Minibinder variants against an Actinomycetes DUF192 domain-containing protein

The starting design was a 71-residue minibinder that lay against a largely loop-built surface of the target, a DUF192 domain-containing protein from Actinomycetes. All complexes were modeled, and all binding outcomes are predictions drawn from those models.

Target sequence: MPTWPEGPAVLRTEHGDRLELRIATAFRTRSRGLLGLDAPPPGALLLTPASGIHTFGMRFPLDVAYLSRDLRVLAVHTVAPNRLGRPRLRARHVLEAGAGTFAPLGLVRGVRVAVEL

Starting binder sequence: SEEERIRRLAREALERARRARREGRDTPAGQMPDESLEVLERIADGSLSVEGNPSLAHGVEQFEHVNRQYE

Structure prediction before any mutation:
Amino acid sequence: MPTWPEGPAVLRTEHGDRLELRIATAFRTRSRGLLGLDAPPPGALLLTPASGIHTFGMRFPLDVAYLSRDLRVLAVHTVAPNRLGRPRLRARHVLEAGAGTFAPLGLVRGVRVAVEL
Amino acid sequence: SEEERIRRLAREALERARRARREGRDTPAGQMPDESLEVLERIADGSLSVEGNPSLAHGVEQFEHVNRQYE
Repeated sequence: MPTWPEGPAVLRTEHGDRLELRIATAFRTRSRGLLGLDAPPPGALLLTPASGIHTFGMRFPLDVAYLSRDLRVLAVHTVAPNRLGRPRLRARHVLEAGAGTFAPLGLVRGVRVAVEL
Repeated sequence: SEEERIRRLAREALERARRARREGRDTPAGQMPDESLEVLERIADGSLSVEGNPSLAHGVEQFEHVNRQYE
């Protein structure tokens, strides 16, 4: 499974789009996710390793994508605040962003993404 | 153990959610949808481990924090 350092990166889609990315590999940052923000961030957060999510205490809905080991989208949907999301057995990474972020990028099931440092 | 602690918290959270839903409370516990309740049930009964899923473990803790604001 790919490993990356904690911190800033860029997400690229197989369609050539780019999105500002933050990589969370530490236990604390993976636990916290996007909790504590008053508004959606401009980019996305990659939690790795991860297979499940929660939104308790969130002030806005999230777009969530579950990614396979090789960064293929297994499932993608919008999650309201105050939820526990069902973990995906094949997911190894989770991508989070403010609701409405992933659709314009064409992030649907089956699409592959790449992480650029 | 951390997993035992979270499982115990999940059992408490599950009881709170079931009571709040039965009572029709307008709180995060009372508004919890079936999918989220099922995840909580599986954590509580041990069929879903939170090992390797720090977001789920943190979610159980945050459930209690959020709902305390409505008491």

The binder's second helix and preceding loop followed the target loop from Asn82 to Arg86. Its third helix ran from target Phe27, Arg30 and Ser31 across to target His54 and Phe56. Below, residues belong to the binder unless marked as the target's.

Variant 1. Predicted binding deteriorated after Leu48→Val and Gln62→Arg. Loop residue 48 still touched target Pro87, while Arg62, in the third helix, kept target Leu35 and His54 and added Phe56. These contacts did not explain the decline, although extra positive charge may suit this arginine-rich site poorly.

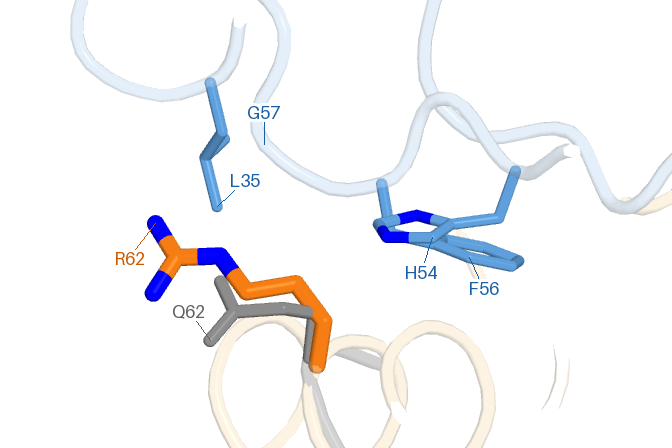
Gln62→Arg beside target Leu35, His54 and Phe56, with the old side chain gray, the new one orange and target residues blue. Throughout, dashed lines are the polar contacts of just the one model drawn; some don't hold up in repeat predictions, and the text doesn't count them.

Variant 2. Modeled binding by the Pro33→Asn variant surpassed that of the starting design, and the substitution was kept. Asn33 lay against target Arg83 as proline had. New hydrogen bonds joined the Gln31 backbone to target Arg83 and Ser55 to the target Arg30 backbone. Removing the rigid proline may have let the loop settle more favorably.

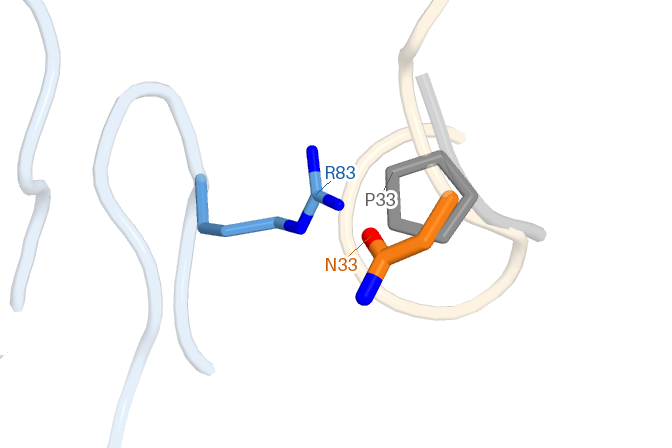
Pro33→Asn beside target Arg83.

Variant 3. The Met32→Asp, Ser36→Asp variant was predicted to bind far less avidly than the best design so far. Met32 had rested on target Phe56, and Ser36, in the second helix, had hydrogen-bonded to the target Leu84 backbone. The variant could not be placed reliably, perhaps because carboxylates are costly to bury against greasy residues.

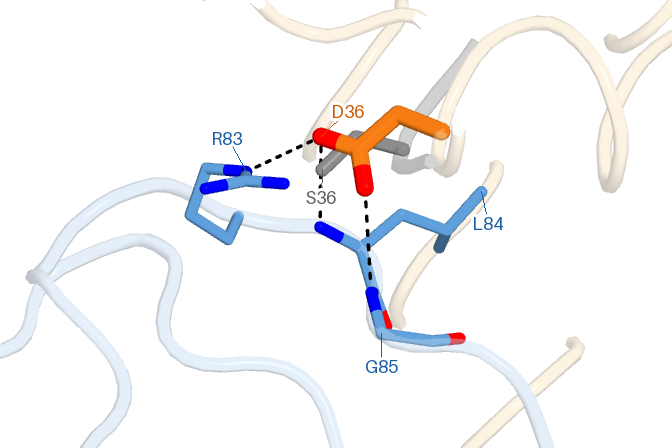
Ser36→Asp with target Arg83, Leu84 and Gly85.

Variant 4. Together, His58→Leu and Val66→Tyr greatly reduced predicted binding. In the third helix, His58 had hydrogen-bonded to target His54 and the target Ser31 backbone, whereas leucine merely leaned on that serine. Tyr66 met target Gly57 instead of Phe56. Either the lost polar bonds or the added bulk could have been responsible.

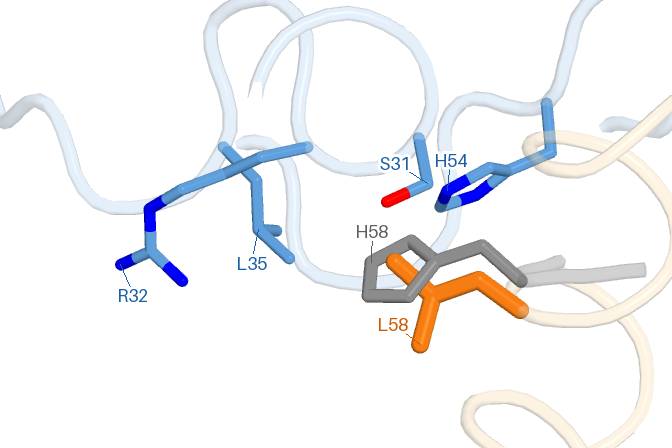
His58→Leu with target Ser31, Arg32, Leu35 and His54.

Variant 5. With Pro54→Ala, computed binding was essentially unaffected, and the substitution was not kept. At the start of the third helix, alanine retained target Phe27 and Ser31 but lost Arg30. Ser55 switched its hydrogen bond from the backbone of target Arg30 to that of target His54. The proline ring appeared dispensable.

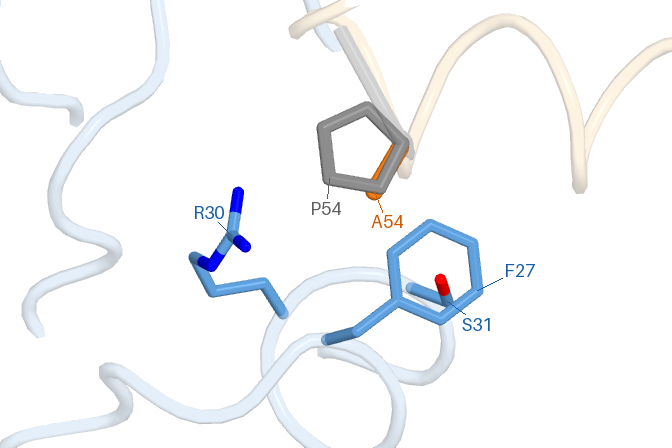
Pro54→Ala with target Phe27, Arg30 and Ser31.

Variant 6. Predicted binding deteriorated after Gln31→Ser and Val39→Ile. Ser31 preserved the loop's backbone bond to target Arg83, and Ile39 added target Gly85 to its contacts with Leu84 and Arg86. However, Glu35 lost its hold on target Arg86, and Ser36 no longer nestled against target Leu84. The larger isoleucine may have nudged the second helix away.

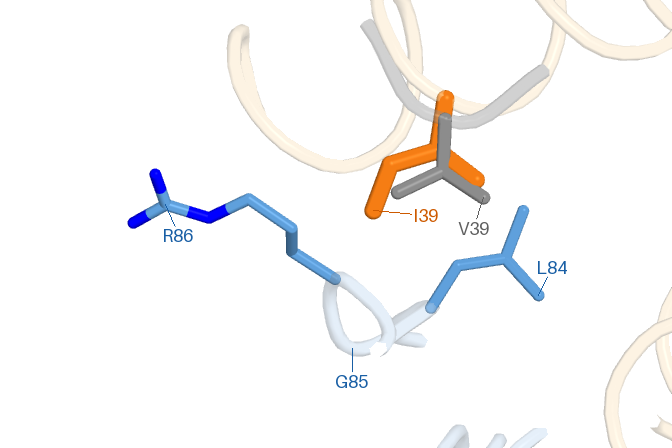
Val39→Ile with target Leu84, Gly85 and Arg86.

Variant 7. Modeled binding by the Gly52→Trp variant resembled that of the best design so far, which stayed in place. This loop glycine had only grazed target Pro49, and tryptophan found no lasting partner, so its large surface apparently went unused. Ser55 lost its bond to target Arg30 without evident cost.

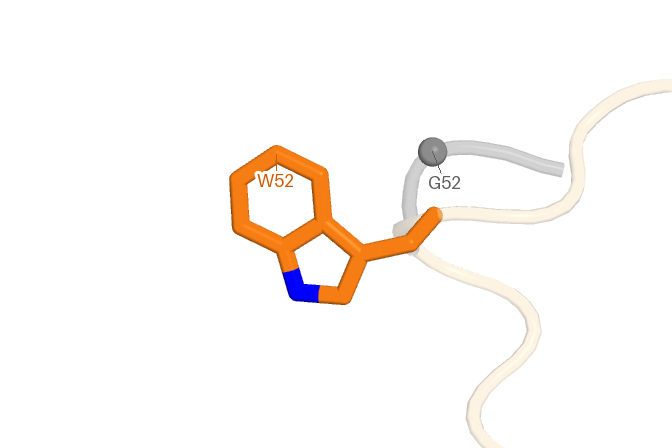
Gly52→Trp, with no target residue near enough to show.

Variant 8. The Gln31→Arg, Phe63→Gln variant was expected to bind more avidly than the best design so far and replaced it. Arg31 kept the backbone bond to target Arg83, and Gln63, in the third helix, still touched target Phe56. Gln62 now reached that ring too, and Glu35 met target Gly85. A slightly closer fit may have helped, but this variant did not separate the two substitutions.

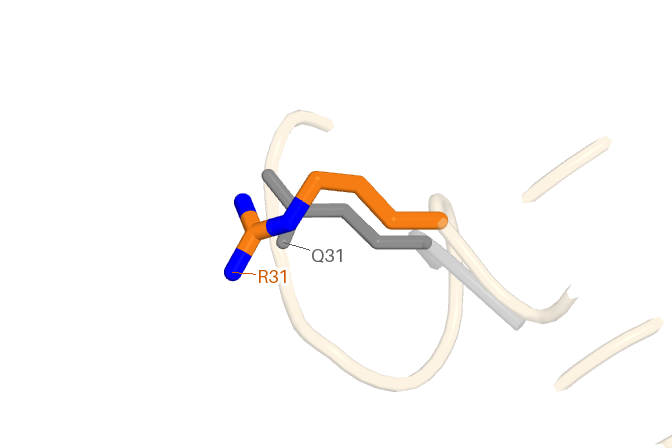
Gln31→Arg, with no target residue near enough to show.

Variant 9. Ser36→Ala sharply reduced predicted binding. Serine had both touched target Leu84 and hydrogen-bonded to its backbone, and with alanine no dependable complex emerged. Since only a hydroxyl was removed, that bond probably anchored the second helix. Its loss could also account for variant 3.

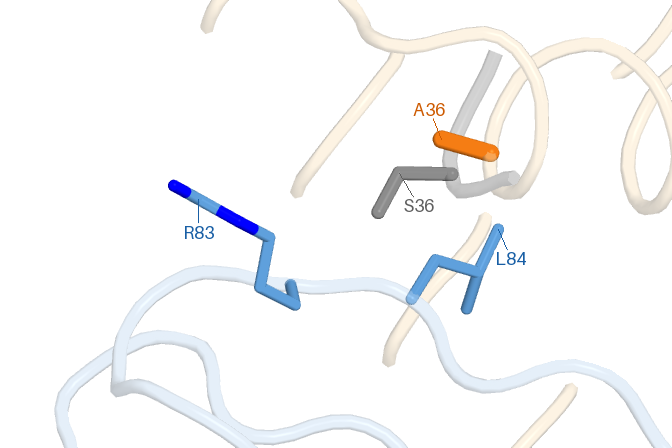
Ser36→Ala with target Arg83 and Leu84.

Variant 10. With Asn53→Asp, Pro54→Ala and Ser55→Gln, computed binding improved, and all three were carried forward. Asp53 gave up asparagine's hydrogen bond to target Ser51, while Ala54 kept proline's partners. Where Ser55 had made only glancing contact, Gln55 hydrogen-bonded to the backbones of target Arg30, Ser31 and His54 and lay against target Leu47 and Ile53. The reach of its amide, both donor and acceptor, was a plausible cause, though it was not tested alone.

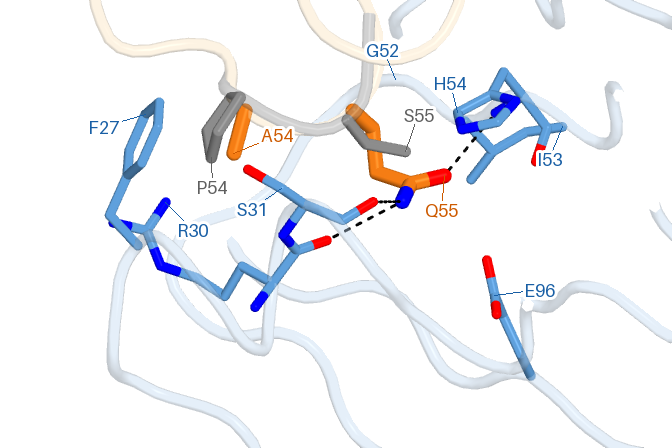
Ser55→Gln and Pro54→Ala with target residues including Phe27, Arg30, Ser31, Ile53 and His54.

Variant 11. Predicted binding remained comparable after Leu40→Phe, which was not adopted. The ring kept this second-helix position against target Leu84 and also reached target Phe56. Gains may have been offset by losses elsewhere, including the contacts of Pro28 with target Asn82 and Leu56 with target Gly52.

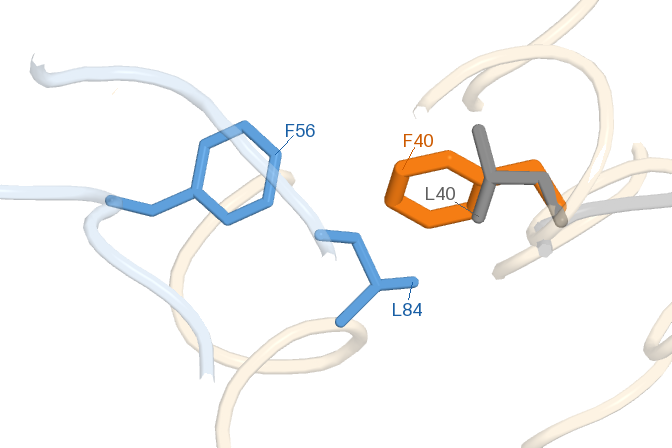
Leu40→Phe with target Phe56 and Leu84.

Variant 12. Modeled binding by the Asp53→Ser, Ala54→Ile, Val66→Ser variant trailed far behind that of the best design so far. Residue 53 remained peripheral and Ile54 kept alanine's partners, but Ser66 lost target Phe56. Glu35 also eased away from target Gly85 and Arg86. As in variant 4, losing valine's hydrophobic contact was a possible cause, though crowding by Ile54 could not be excluded.

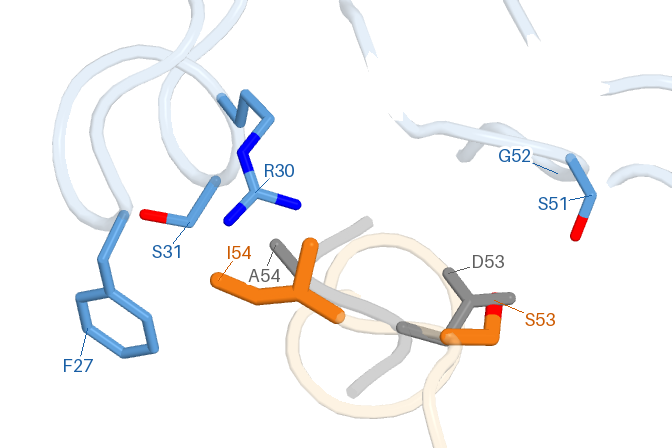
Ala54→Ile and Asp53→Ser with target Phe27, Arg30, Ser31, Ser51 and Gly52.

Variant 13. The Arg31→Gln variant was predicted to bind about as well as the best design so far, so arginine stayed. The bond to target Arg83 persisted, as expected of a backbone interaction, while Arg42 came close to the like-charged target Arg86. This reversion suggested that Phe63→Gln had mattered more in variant 8, although the surrounding design had since changed.

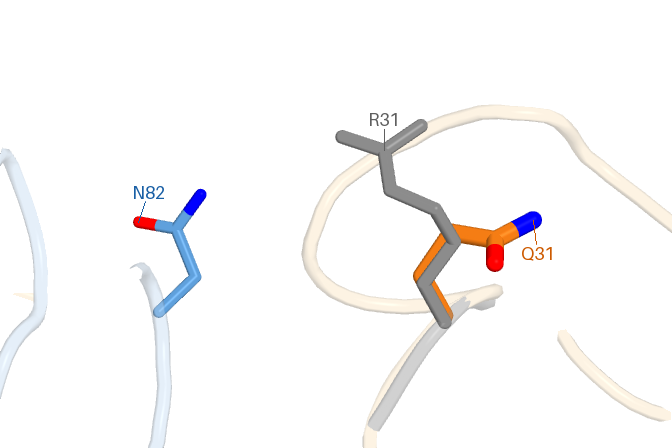
Arg31→Gln beside target Asn82.

Variant 14. The combination of Arg31→Glu, Glu35→Gln and Gln62→Val greatly reduced predicted binding. Residue 31 lost its bond to target Arg83, Gln35 lacked glutamate's bond to the target Arg86 backbone, and the shorter Val62 no longer reached target Leu35. A carboxylate accepts hydrogen bonds more strongly than an amide, which may have mattered at position 35, but no single cause was isolated.

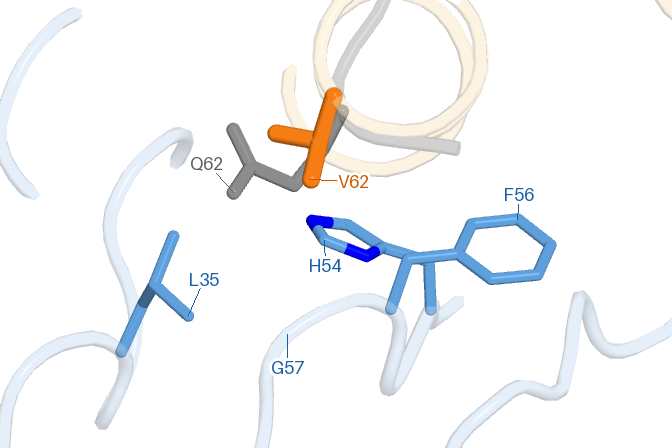
Gln62→Val with target Leu35, His54, Phe56 and Gly57.

Variant 15. With Val39→Ala, Gln55→Gly and His58→Gln, computed binding suffered badly. Ala39 kept target Leu84 but lost Arg86. Gly55 had no side chain to bond to the target backbone, and Gln58 touched target Ser31 and His54 without histidine's hydrogen bonds. Stripping the third helix of its polar anchors probably contributed.

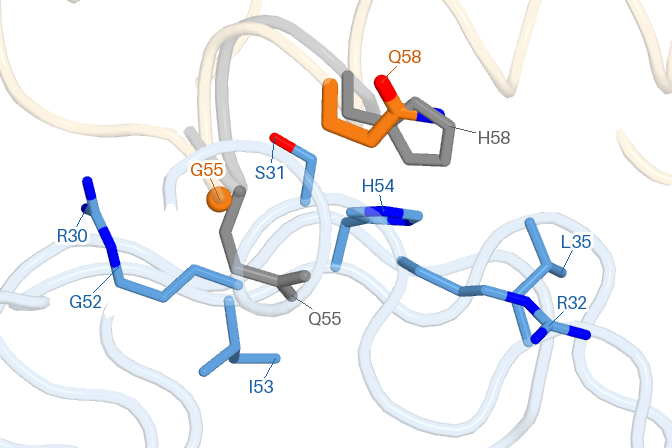
Gln55→Gly and His58→Gln with target residues including Arg30, Ser31, Ile53 and His54.

Variant 16. Predicted binding remained comparable after Leu48→His, and leucine was retained. Histidine rested on target Pro87 as leucine had, suggesting a tolerant position. Glu35 gained a salt bridge to target Arg88, with no clear benefit.

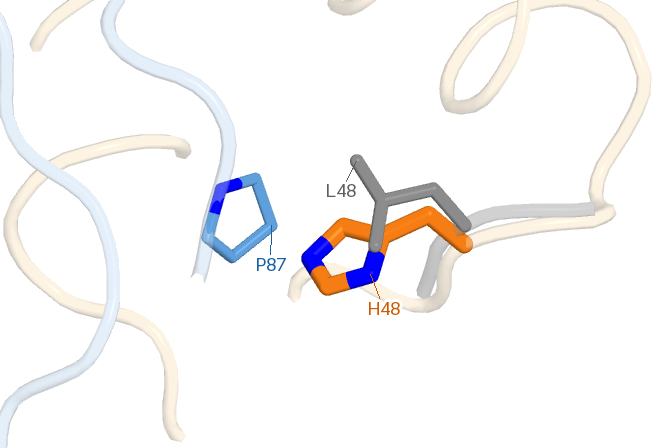
Leu48→His beside target Pro87.

Variant 17. Modeled binding by the Asn33→Glu, Ser36→Leu, Val39→Glu variant fell far short of that of the best design so far. The original residues had lined target Arg83, Leu84 and Arg86, and the variant had no trustworthy placement. Given variant 9, losing the Ser36 hydroxyl may have been enough, whatever the added acids offered the target's arginines.

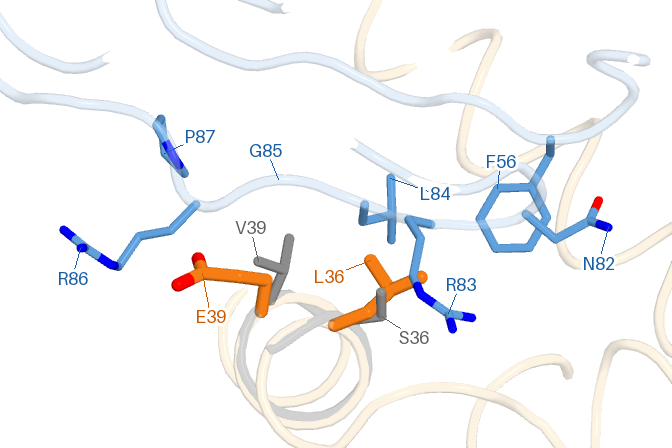
Val39→Glu and Ser36→Leu overlaid on the earlier design's pose, with target Phe56 and the loop from Asn82 to Pro87.

Variant 18. The Met32→Lys variant was expected to bind far less avidly than the best design so far. Methionine had rested on target Phe56, whereas lysine only brushed target Arg83. Pro28 also lost target Asn82, and Arg31 lost its bond to target Arg83. Replacing a hydrophobic contact with a charge apparently dislodged the loop, consistent with variant 3.

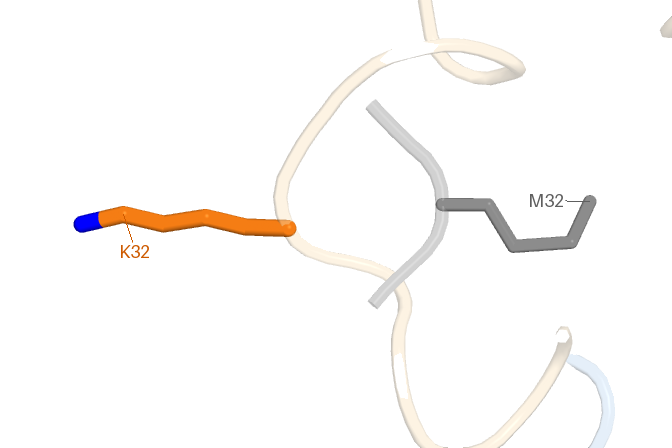
Met32→Lys with the old binder overlaid on the new pose and no target residue near enough to show.

The best design overall was variant 10, carrying Gln31→Arg, Pro33→Asn, Asn53→Asp, Pro54→Ala, Ser55→Gln and Phe63→Gln. Its interface was modeled with confidence, and it was predicted to bind far better than the starting design.

Final binder sequence: SEEERIRRLAREALERARRARREGRDTPAGRMNDESLEVLERIADGSLSVEGDAQLAHGVEQQEHVNRQYE

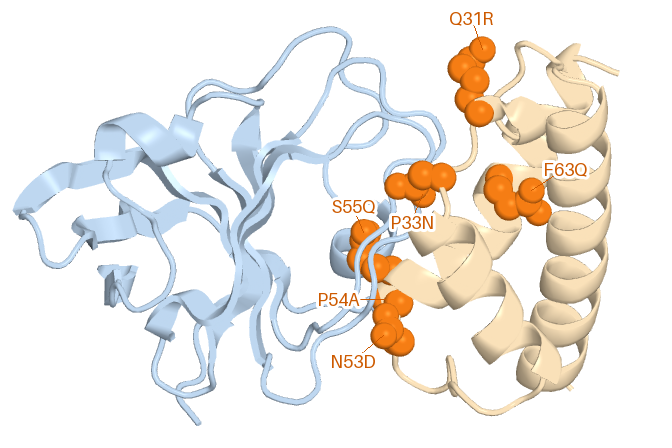
The final complex, with the target pale blue, the binder pale orange and side chains that differ from the start as orange spheres.

Overall, the predictions favored hydrogen bonds to the target's exposed backbone, supported by hydrophobic contact with target Phe56 and Leu84. The clearest requirements were the small hydroxyl side chain of Ser36, bonded to target Leu84, and the uncharged, flexible Met32 against target Phe56. Asparagine was preferred to proline at position 33.

Evidence from combined substitutions also favored polar Gln55 and His58 between target Ser31 and His54, acidic Glu35 at the target Arg86 backbone, glutamine at 62 and 63, and compact valines at 39 and 66. Positions 31, 40, 48, 52 and 54 each tolerated an alternative. The predictions argued against putting charge at 32, replacing Ser36, removing the third helix's hydrogen bonds, or counting on extra bulk alone to improve binding.